# Mutating a minibinder against SsgD

The target is the SsgD protein from Streptomyces.

Target sequence: MLRTVEQSIPAHLVNGTPPIASMTVRLVYTADDPLAVRMTFPAAASLHGSSVTWVFARDLLDSGLRAPSGRGDVRIRPCGRTRTTVELRSPQGVALLRFATGRLRHFLLHSYTAVPADLESRALGIDAALAALLPGARDTQE

Starting binder sequence: GDRAESAARLRRLVERYAEDPIGFRFLVYQLLRAAERADPDDDEFVFDLRLVGVPPEGDEPPELPVSRRELRAVLRFYAAWRRRRRR

Backbone model:
């Protein structure tokens, strides 16, 4: 099976300065970091002249295609039936990127071929870590 | 010292994620993954801030030293926080 899923997806920078920027964003998922998605922006789109990578939860992307999701640095929400807005928040400001939802869903489906969603919890081990490090934490597993 | 600065950086990171259930779970995942890859006998491990959200600003290094005591504190906070949100 594929260990790495990579897909270049067109994006529109909604709140960019004129001219309104269209760019190609690279999404990467790899089985050795199974909860994470990496979104890389080309150097031409960066204020510093180098490519920039944002890392966030695959579950955030999946949830965001269905309903507004995330309250941190990355927030994802539907924009009508066919588009998805990805909001990237940093000290320099907020970037709003619009993607075709079908292209993001296609990426997610391929990532689930590499590591199905039900296998993410095995890789994570949070409950085991809580039980090992915090003796009272076992009551959270009802 | 350097430890106090590192602890403050970790605290601010956790506070940012406390209002974001998906993000907080993801932060805990990345911290545990970093701790697991480190020598278990070392009191500290290095966490790469590039693994969660926004890239580091300016000249601030992306690496954040985290002690195993601090990790346990984050896990205690996460467990309590998760209990308040269960239904």
């Amino acid at each position: 099976m594929l260990r790495t899923v990579e897909q270049s997806i067109p994006a529109h920078l909604v709140n960019g300065t004129p001219p309104i920027a269209s760019m190609t964003v690279r999404l990467v998922y790899t089985a050795d970091d199974p909860l994470a998605v990496r979104m890389t922006f080309p150097a031409a789109a960066s204020l510093h002249g180098s490519s920039v990578t944002w890392v966030f939860a695959r579950d955030l992307l999946d949830s965001g295609l269905r309903a507004p999701s995330g309250r941190g640095d990355v927030r994802i929400r539907p924009c009508g039936r066919t588009r998805t807005t990805v909001e990237l928040r940093s000290p320099q400001g907020v970037a709003l990127l619009r993607f075709a939802t079908g292209r993001l869903r296609h990426f997610l489906l391929h990532s689930y071929t590499a590591v199905p969603a039900d296998l993410e919890s095995r890789a994570l081990g949070i409950d085991a870590a809580l039980a090992a490090l915090l003796p009272g934490a076992r009551d959270t597993q009802e | 010292g350097d430890r106090a600065e590192s602890a403050a950086r970790l605290r601010r990171l956790v506070e940012r994620y406390a209002e974001d259930p998906i993000g907080f779970r993801f932060l805990v995942y990345q911290l545990l993954r970093a701790a697991e890859r480190a020598d278990p006998d070392d009191d500290e491990f290095v966490f790469d801030l590039r693994l969660v959200g926004v890239p580091p600003e300016g000249d601030e290094p992306p690496e954040l030293p985290v002690s195993r005591r601090e990790l346990r504190a984050v896990l205690r906070f996460y467990a309590a926080w998760r209990r308040r949100r269960r239904r």

All structures and outcomes here are computed predictions, not laboratory measurements.

## Trial 1

What does R83N, in helix 3, do to the starting binder, the first parent?

Prediction: The mutation is tolerated. Binder Arg83 forms a salt bridge with target Asp139, whereas asparagine makes no lasting contact, so that bridge appears dispensable. With nothing gained overall, the parent stays.

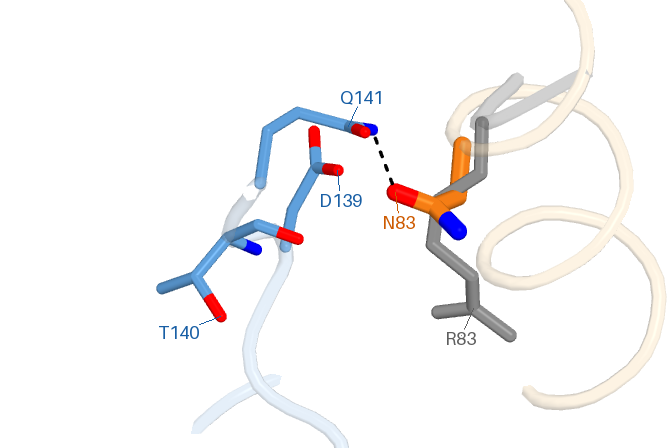
R83N near target Asp139, Thr140 and Gln141, with the old side chain gray, the new one orange and target residues blue. Throughout, dashed lines are the polar contacts of just the one model drawn; the description keeps to bonds found in a majority of the models.

## Trial 2

How does R76A, also in helix 3, compare with the parent?

Prediction: It is tolerated, but not kept. Arginine rests against target Leu134, which alanine hardly reaches. Binder Arg72 meanwhile picks up target Leu133, possibly offsetting the loss.

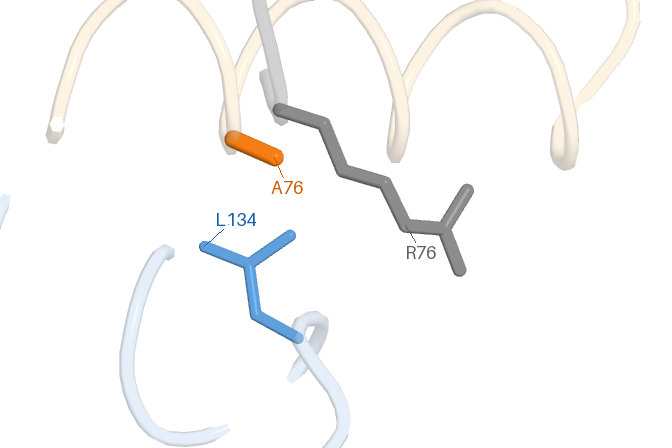
R76A beside target Leu134.

## Trial 3

What follows from R50V, in the binder's long loop?

Prediction: Valine is tolerated, and the parent stands. Arginine only grazes target Val55, and valine only grazes target Thr53 and Val55, suggesting that neither contributes much.

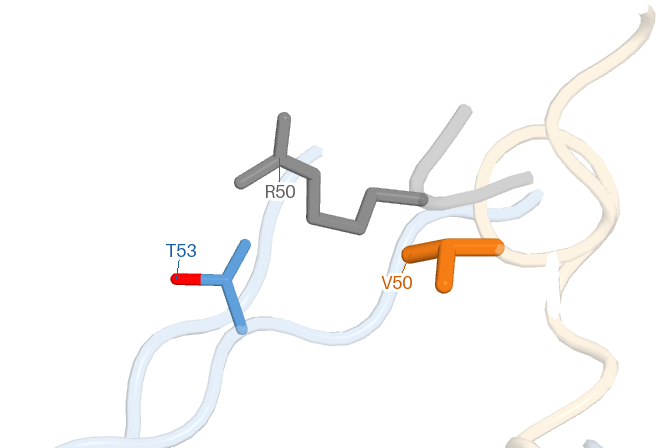
R50V beside target Thr53.

## Trial 4

What happens when R16K, Q30D and Y78V, one in each helix, accompany R50F in the loop?

Prediction: The set is severely damaging and is discarded. The variant cannot be placed reliably on the target, so its contacts are unknown. In the parent, Arg16 pairs with target Asp73, Tyr78 lies against target Ile126, and Gln30 sits near target Asp33. Lost packing or repulsion between aspartates could contribute, but no mutation can be singled out.

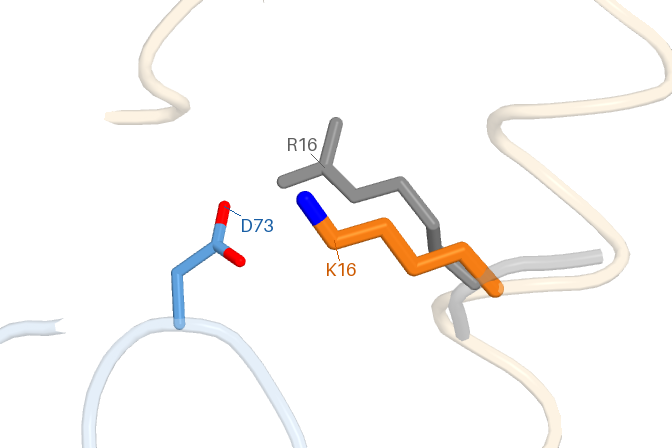
R16K near target Asp73, with the variant laid onto the parent's pose.

## Trial 5

How does the binder respond to R33S, in helix 2?

Prediction: This mutation is damaging, so binder Arg33 stays. Arginine hydrogen-bonds to the backbone of target Asp32 and forms a salt bridge with target Asp33. Serine holds neither, and packing on target Leu124 and Leu130 also thins. This acidic target loop seems to favor a long, positive side chain.

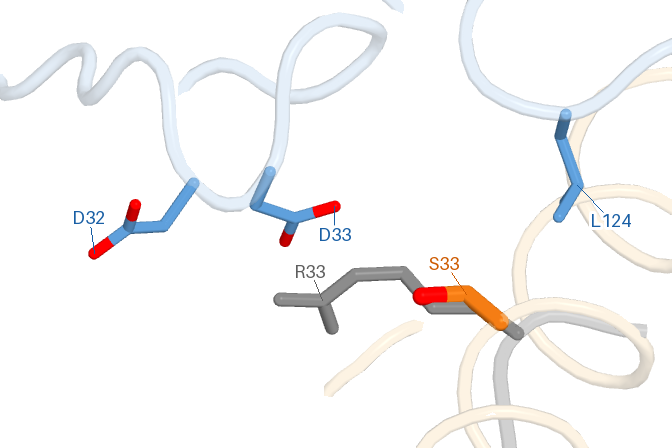
R33S with target Asp32, Asp33 and Leu124.

## Trial 6

What is the effect of P55Q, in the long loop?

Prediction: It is strongly advantageous, and the variant becomes the parent. Proline contacts target Val52 and Trp54, while glutamine contacts target Trp54 and Ser90. Elsewhere, binder Arg25 gains a salt bridge with target Glu120, and binder Phe26 leaves target Val55. Replacing rigid proline with a residue that can donate hydrogen bonds may help the loop settle against the target's strands.

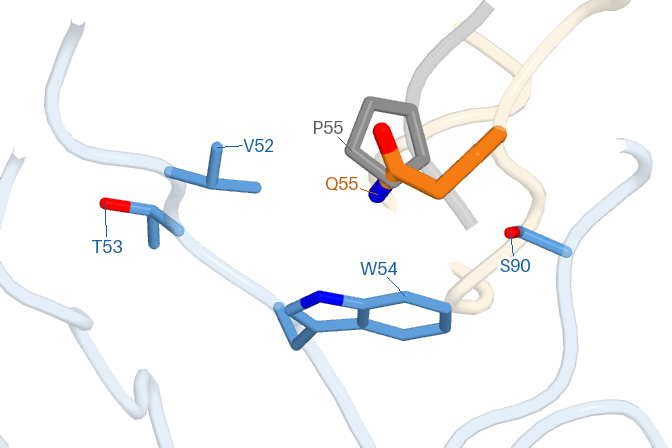
P55Q with target Val52, Thr53, Trp54 and Ser90.

## Trial 7

What comes of combining E36A in helix 2 with V54K and E57R in the loop?

Prediction: Together they are advantageous, and all three carry forward. Binder Lys54 forms a salt bridge with target Asp73, which valine only brushed. Binder position 57 stays against target Pro91, and position 36 has no stable contact either way. The new bridge is a plausible cause, as is a more positive charge near the target's aspartates, but neither is tested alone.

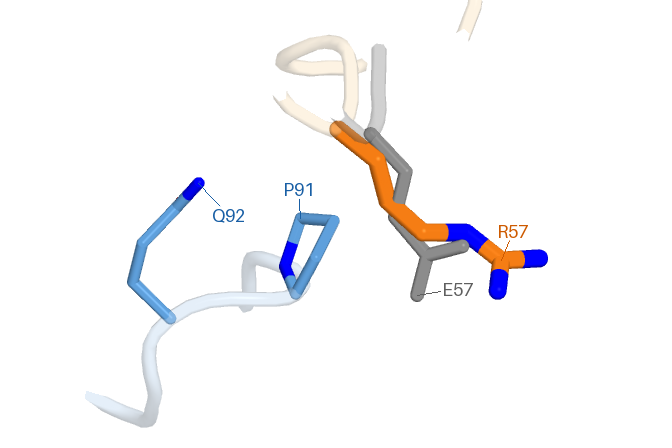
E57R with target Pro91 and Gln92.

## Trial 8

How do the helix mutations E19T, R37D and L75I fare alongside L51V in the loop?

Prediction: The combination is damaging and is dropped. Binder position 19 trades packing on target Arg71 for a backbone hydrogen bond. Positions 37 and 51 lose faint contacts with target Asp32 and Arg38, respectively, while position 75 still meets target Leu130 and Leu133. These small shifts do not clearly explain the result.

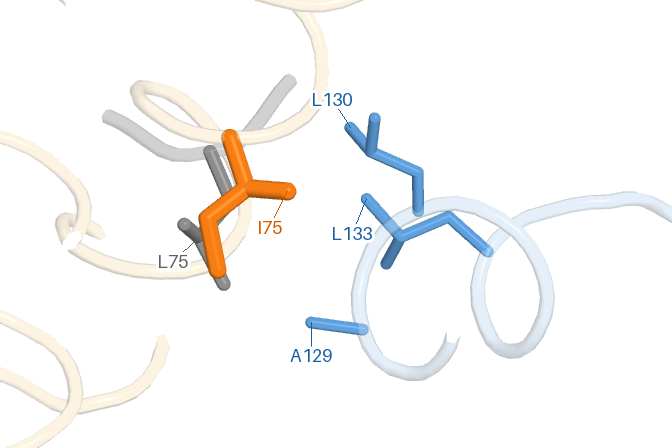
L75I with target Ala129, Leu130 and Leu133.

## Trial 9

What results from R16P in helix 1, D20L in the following loop and R82K in helix 3?

Prediction: They are highly damaging, and the parent is retained. Binder Pro16 loses the salt bridge to target Asp73, and binder Leu20 loses target Gly70 and the hydrogen bond to target Arg71's backbone. Lysine preserves the bridge to target Asp127. The lost polar contacts, perhaps with a helix distorted by proline, are the likelier causes.

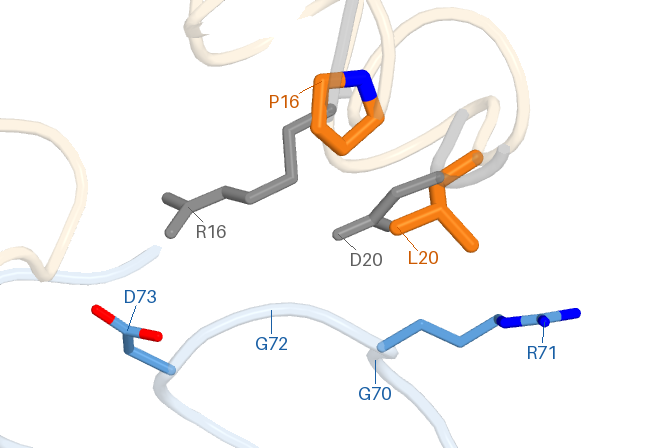
D20L and R16P with target Gly70, Arg71, Gly72 and Asp73.

## Trial 10

What does G58P do in the long loop?

Prediction: Proline is tolerated, though the parent stays as it is. Neither residue engages the target consistently, and the loop apparently accepts a stiffer backbone here.

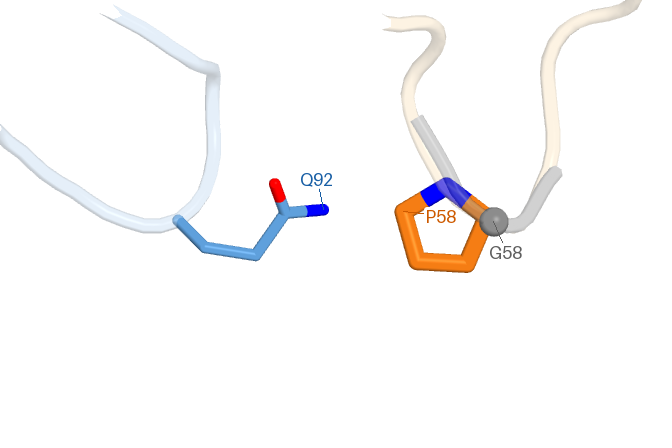
G58P near target Gln92.

## Trial 11

How does R86A, near the binder's C-terminus, affect the design?

Prediction: This too is tolerated without being adopted. Neither arginine nor alanine holds a target contact, which probably explains the indifference.

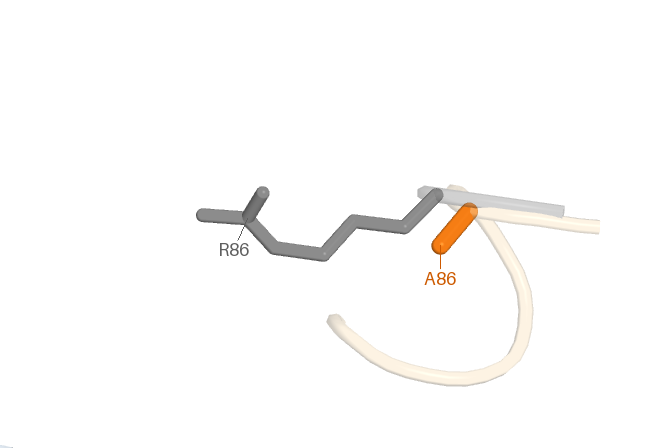
R86A, with no target residue close enough to draw.

## Trial 12

What about E5A and E19G in helix 1, P62A in the loop and F77R in helix 3?

Prediction: The four are tolerated as a group, leaving the parent in place. Glycine gives up most of the contact with target Arg71, while binder Tyr17 gains one with target Gly72, perhaps compensating. The other three positions make no persistent contact before or after.

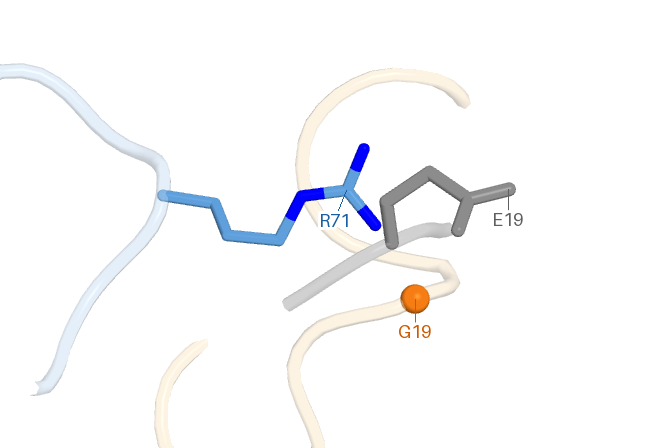
E19G beside target Arg71.

## Trial 13

What happens with L13I in helix 1, G23Q and F26Y in helix 2, and G58P in the loop?

Prediction: This set is advantageous and gives the new parent. Where glycine had no stable contact, binder Gln23 hydrogen-bonds to the backbone of target Ala57 and leans on target Leu60. Binder Tyr26 keeps phenylalanine's contacts with target Leu35, Ala36, Phe56 and Ala57, and binder Gln30 gains a hydrogen bond to target Asp33. Binder Ile13 stays off the interface and G58P alone was neutral, so G23Q is a likely contributor, though it is not isolated.

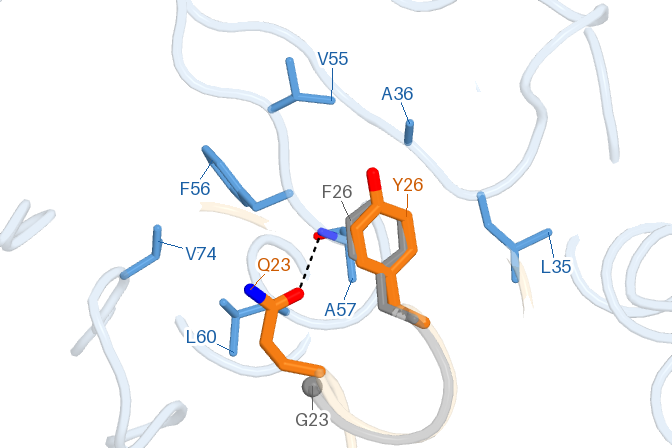
F26Y and G23Q with target residues including Leu35, Phe56, Ala57 and Leu60.

## Trial 14

How does the parent respond to Y26R and R33N in helix 2, plus L75M in helix 3?

Prediction: The trio is severely damaging and is set aside. No dependable binding arrangement emerges. Putting a charge into the nonpolar patch under binder Tyr26 while removing the salt bridge to target Asp33 could explain this, although methionine may also fit target Leu130 and Leu133 differently.

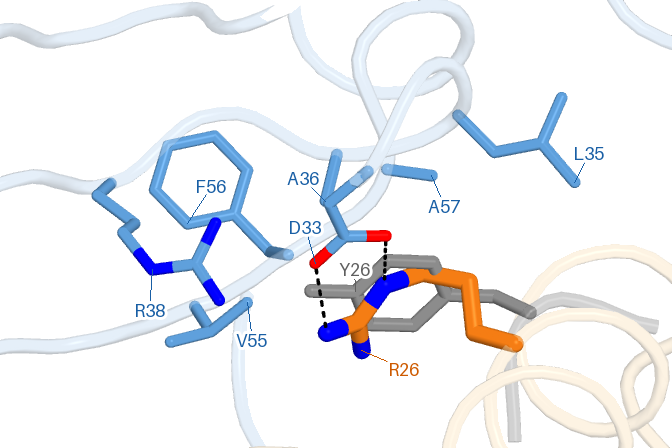
Y26R with target residues including Leu35, Ala36, Arg38 and Phe56.

## Trial 15

What does Y26N do by itself?

Prediction: Asparagine is damaging, so tyrosine stays. The smaller side chain keeps target Ala57 but loses Leu35, Ala36 and Phe56, and binder Tyr29 loses its hydrogen bond to target Asp33. Since phenylalanine and tyrosine both cover this patch, an aromatic ring appears to suit it.

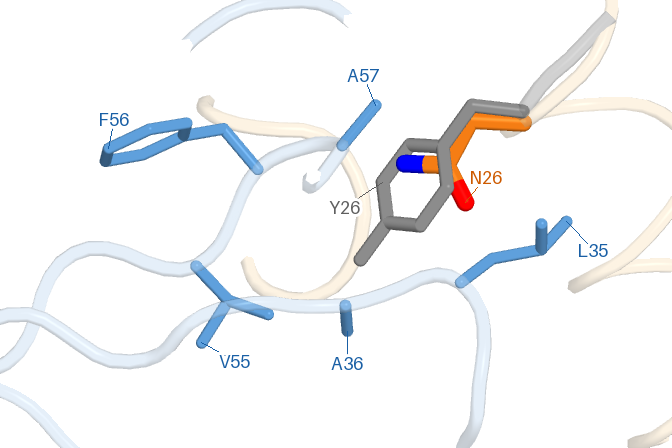
Y26N with target Leu35, Ala36, Val55, Phe56 and Ala57.

## Trial 16

What is the joint effect of R33Y in helix 2, R57K in the loop and R82F in helix 3?

Prediction: They are strongly damaging and are not kept. Tyrosine retains the hydrogen bond to target Asp32 and meets target Leu124, but loses the salt bridge to target Asp33. Phenylalanine exchanges the bridge to target Asp127 for packing on target Asp139, while lysine still touches target Pro91. Binder Asp20 also loses much of its hold on target Gly70 to Gly72. Aromatic rings probably substitute poorly for these charge pairs, though the effects cannot be separated.

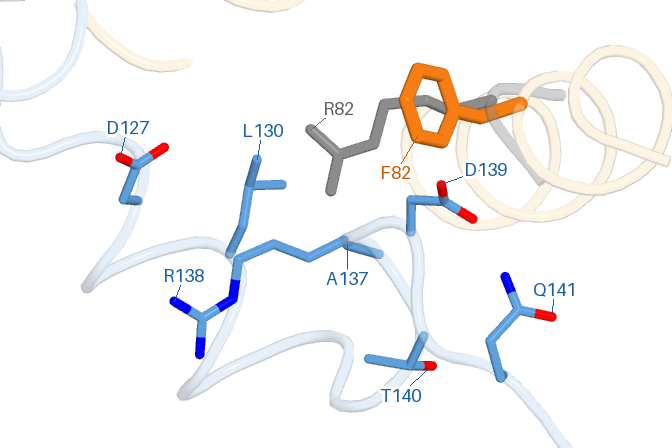
R82F with target residues including Asp127, Leu130 and Asp139.

## What SsgD wants from a binder

The best design comes from trial 13 and is predicted to be far better than the start. It carries L13I, G23Q, F26Y, E36A, V54K, P55Q, E57R and G58P.

Final sequence: GDRAESAARLRRIVERYAEDPIQFRYLVYQLLRAAARADPDDDEFVFDLRLVGKQPRPDEPPELPVSRRELRAVLRFYAAWRRRRRR

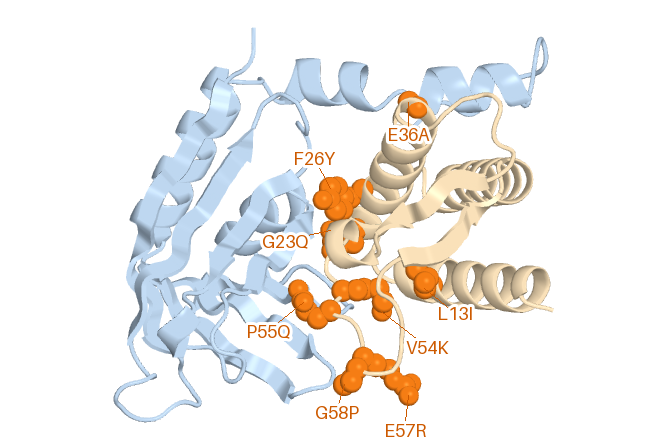
The final complex, with the target pale blue, the binder pale orange and side chains that differ from the start as orange spheres.

The clearest preferences come from single mutations. The predictions favor an aromatic ring at binder position 26 for the nonpolar patch around target Leu35 and Phe56, arginine at 33 for the target's acidic loop, and glutamine over proline at 55, beside target Trp54.

With less direct support, they favor hydrogen-bonding side chains at binder positions 20 and 23 to meet the target's backbone, and positive charges at 54 and 82 opposite target Asp73 and Asp127. In the modelled complex, binder Gly53 pairs with the backbone of target Val55, and largely nonpolar side chains at binder positions 28, 32, 75, 78 and 79 cover the target helix from Ile126 to Leu133.

Binder positions 50, 58, 76, 83 and 86 accept the single mutations tried. The predictions disfavor small polar residues at 26 or 33, and combinations that strip away several salt bridges or hydrogen bonds at once.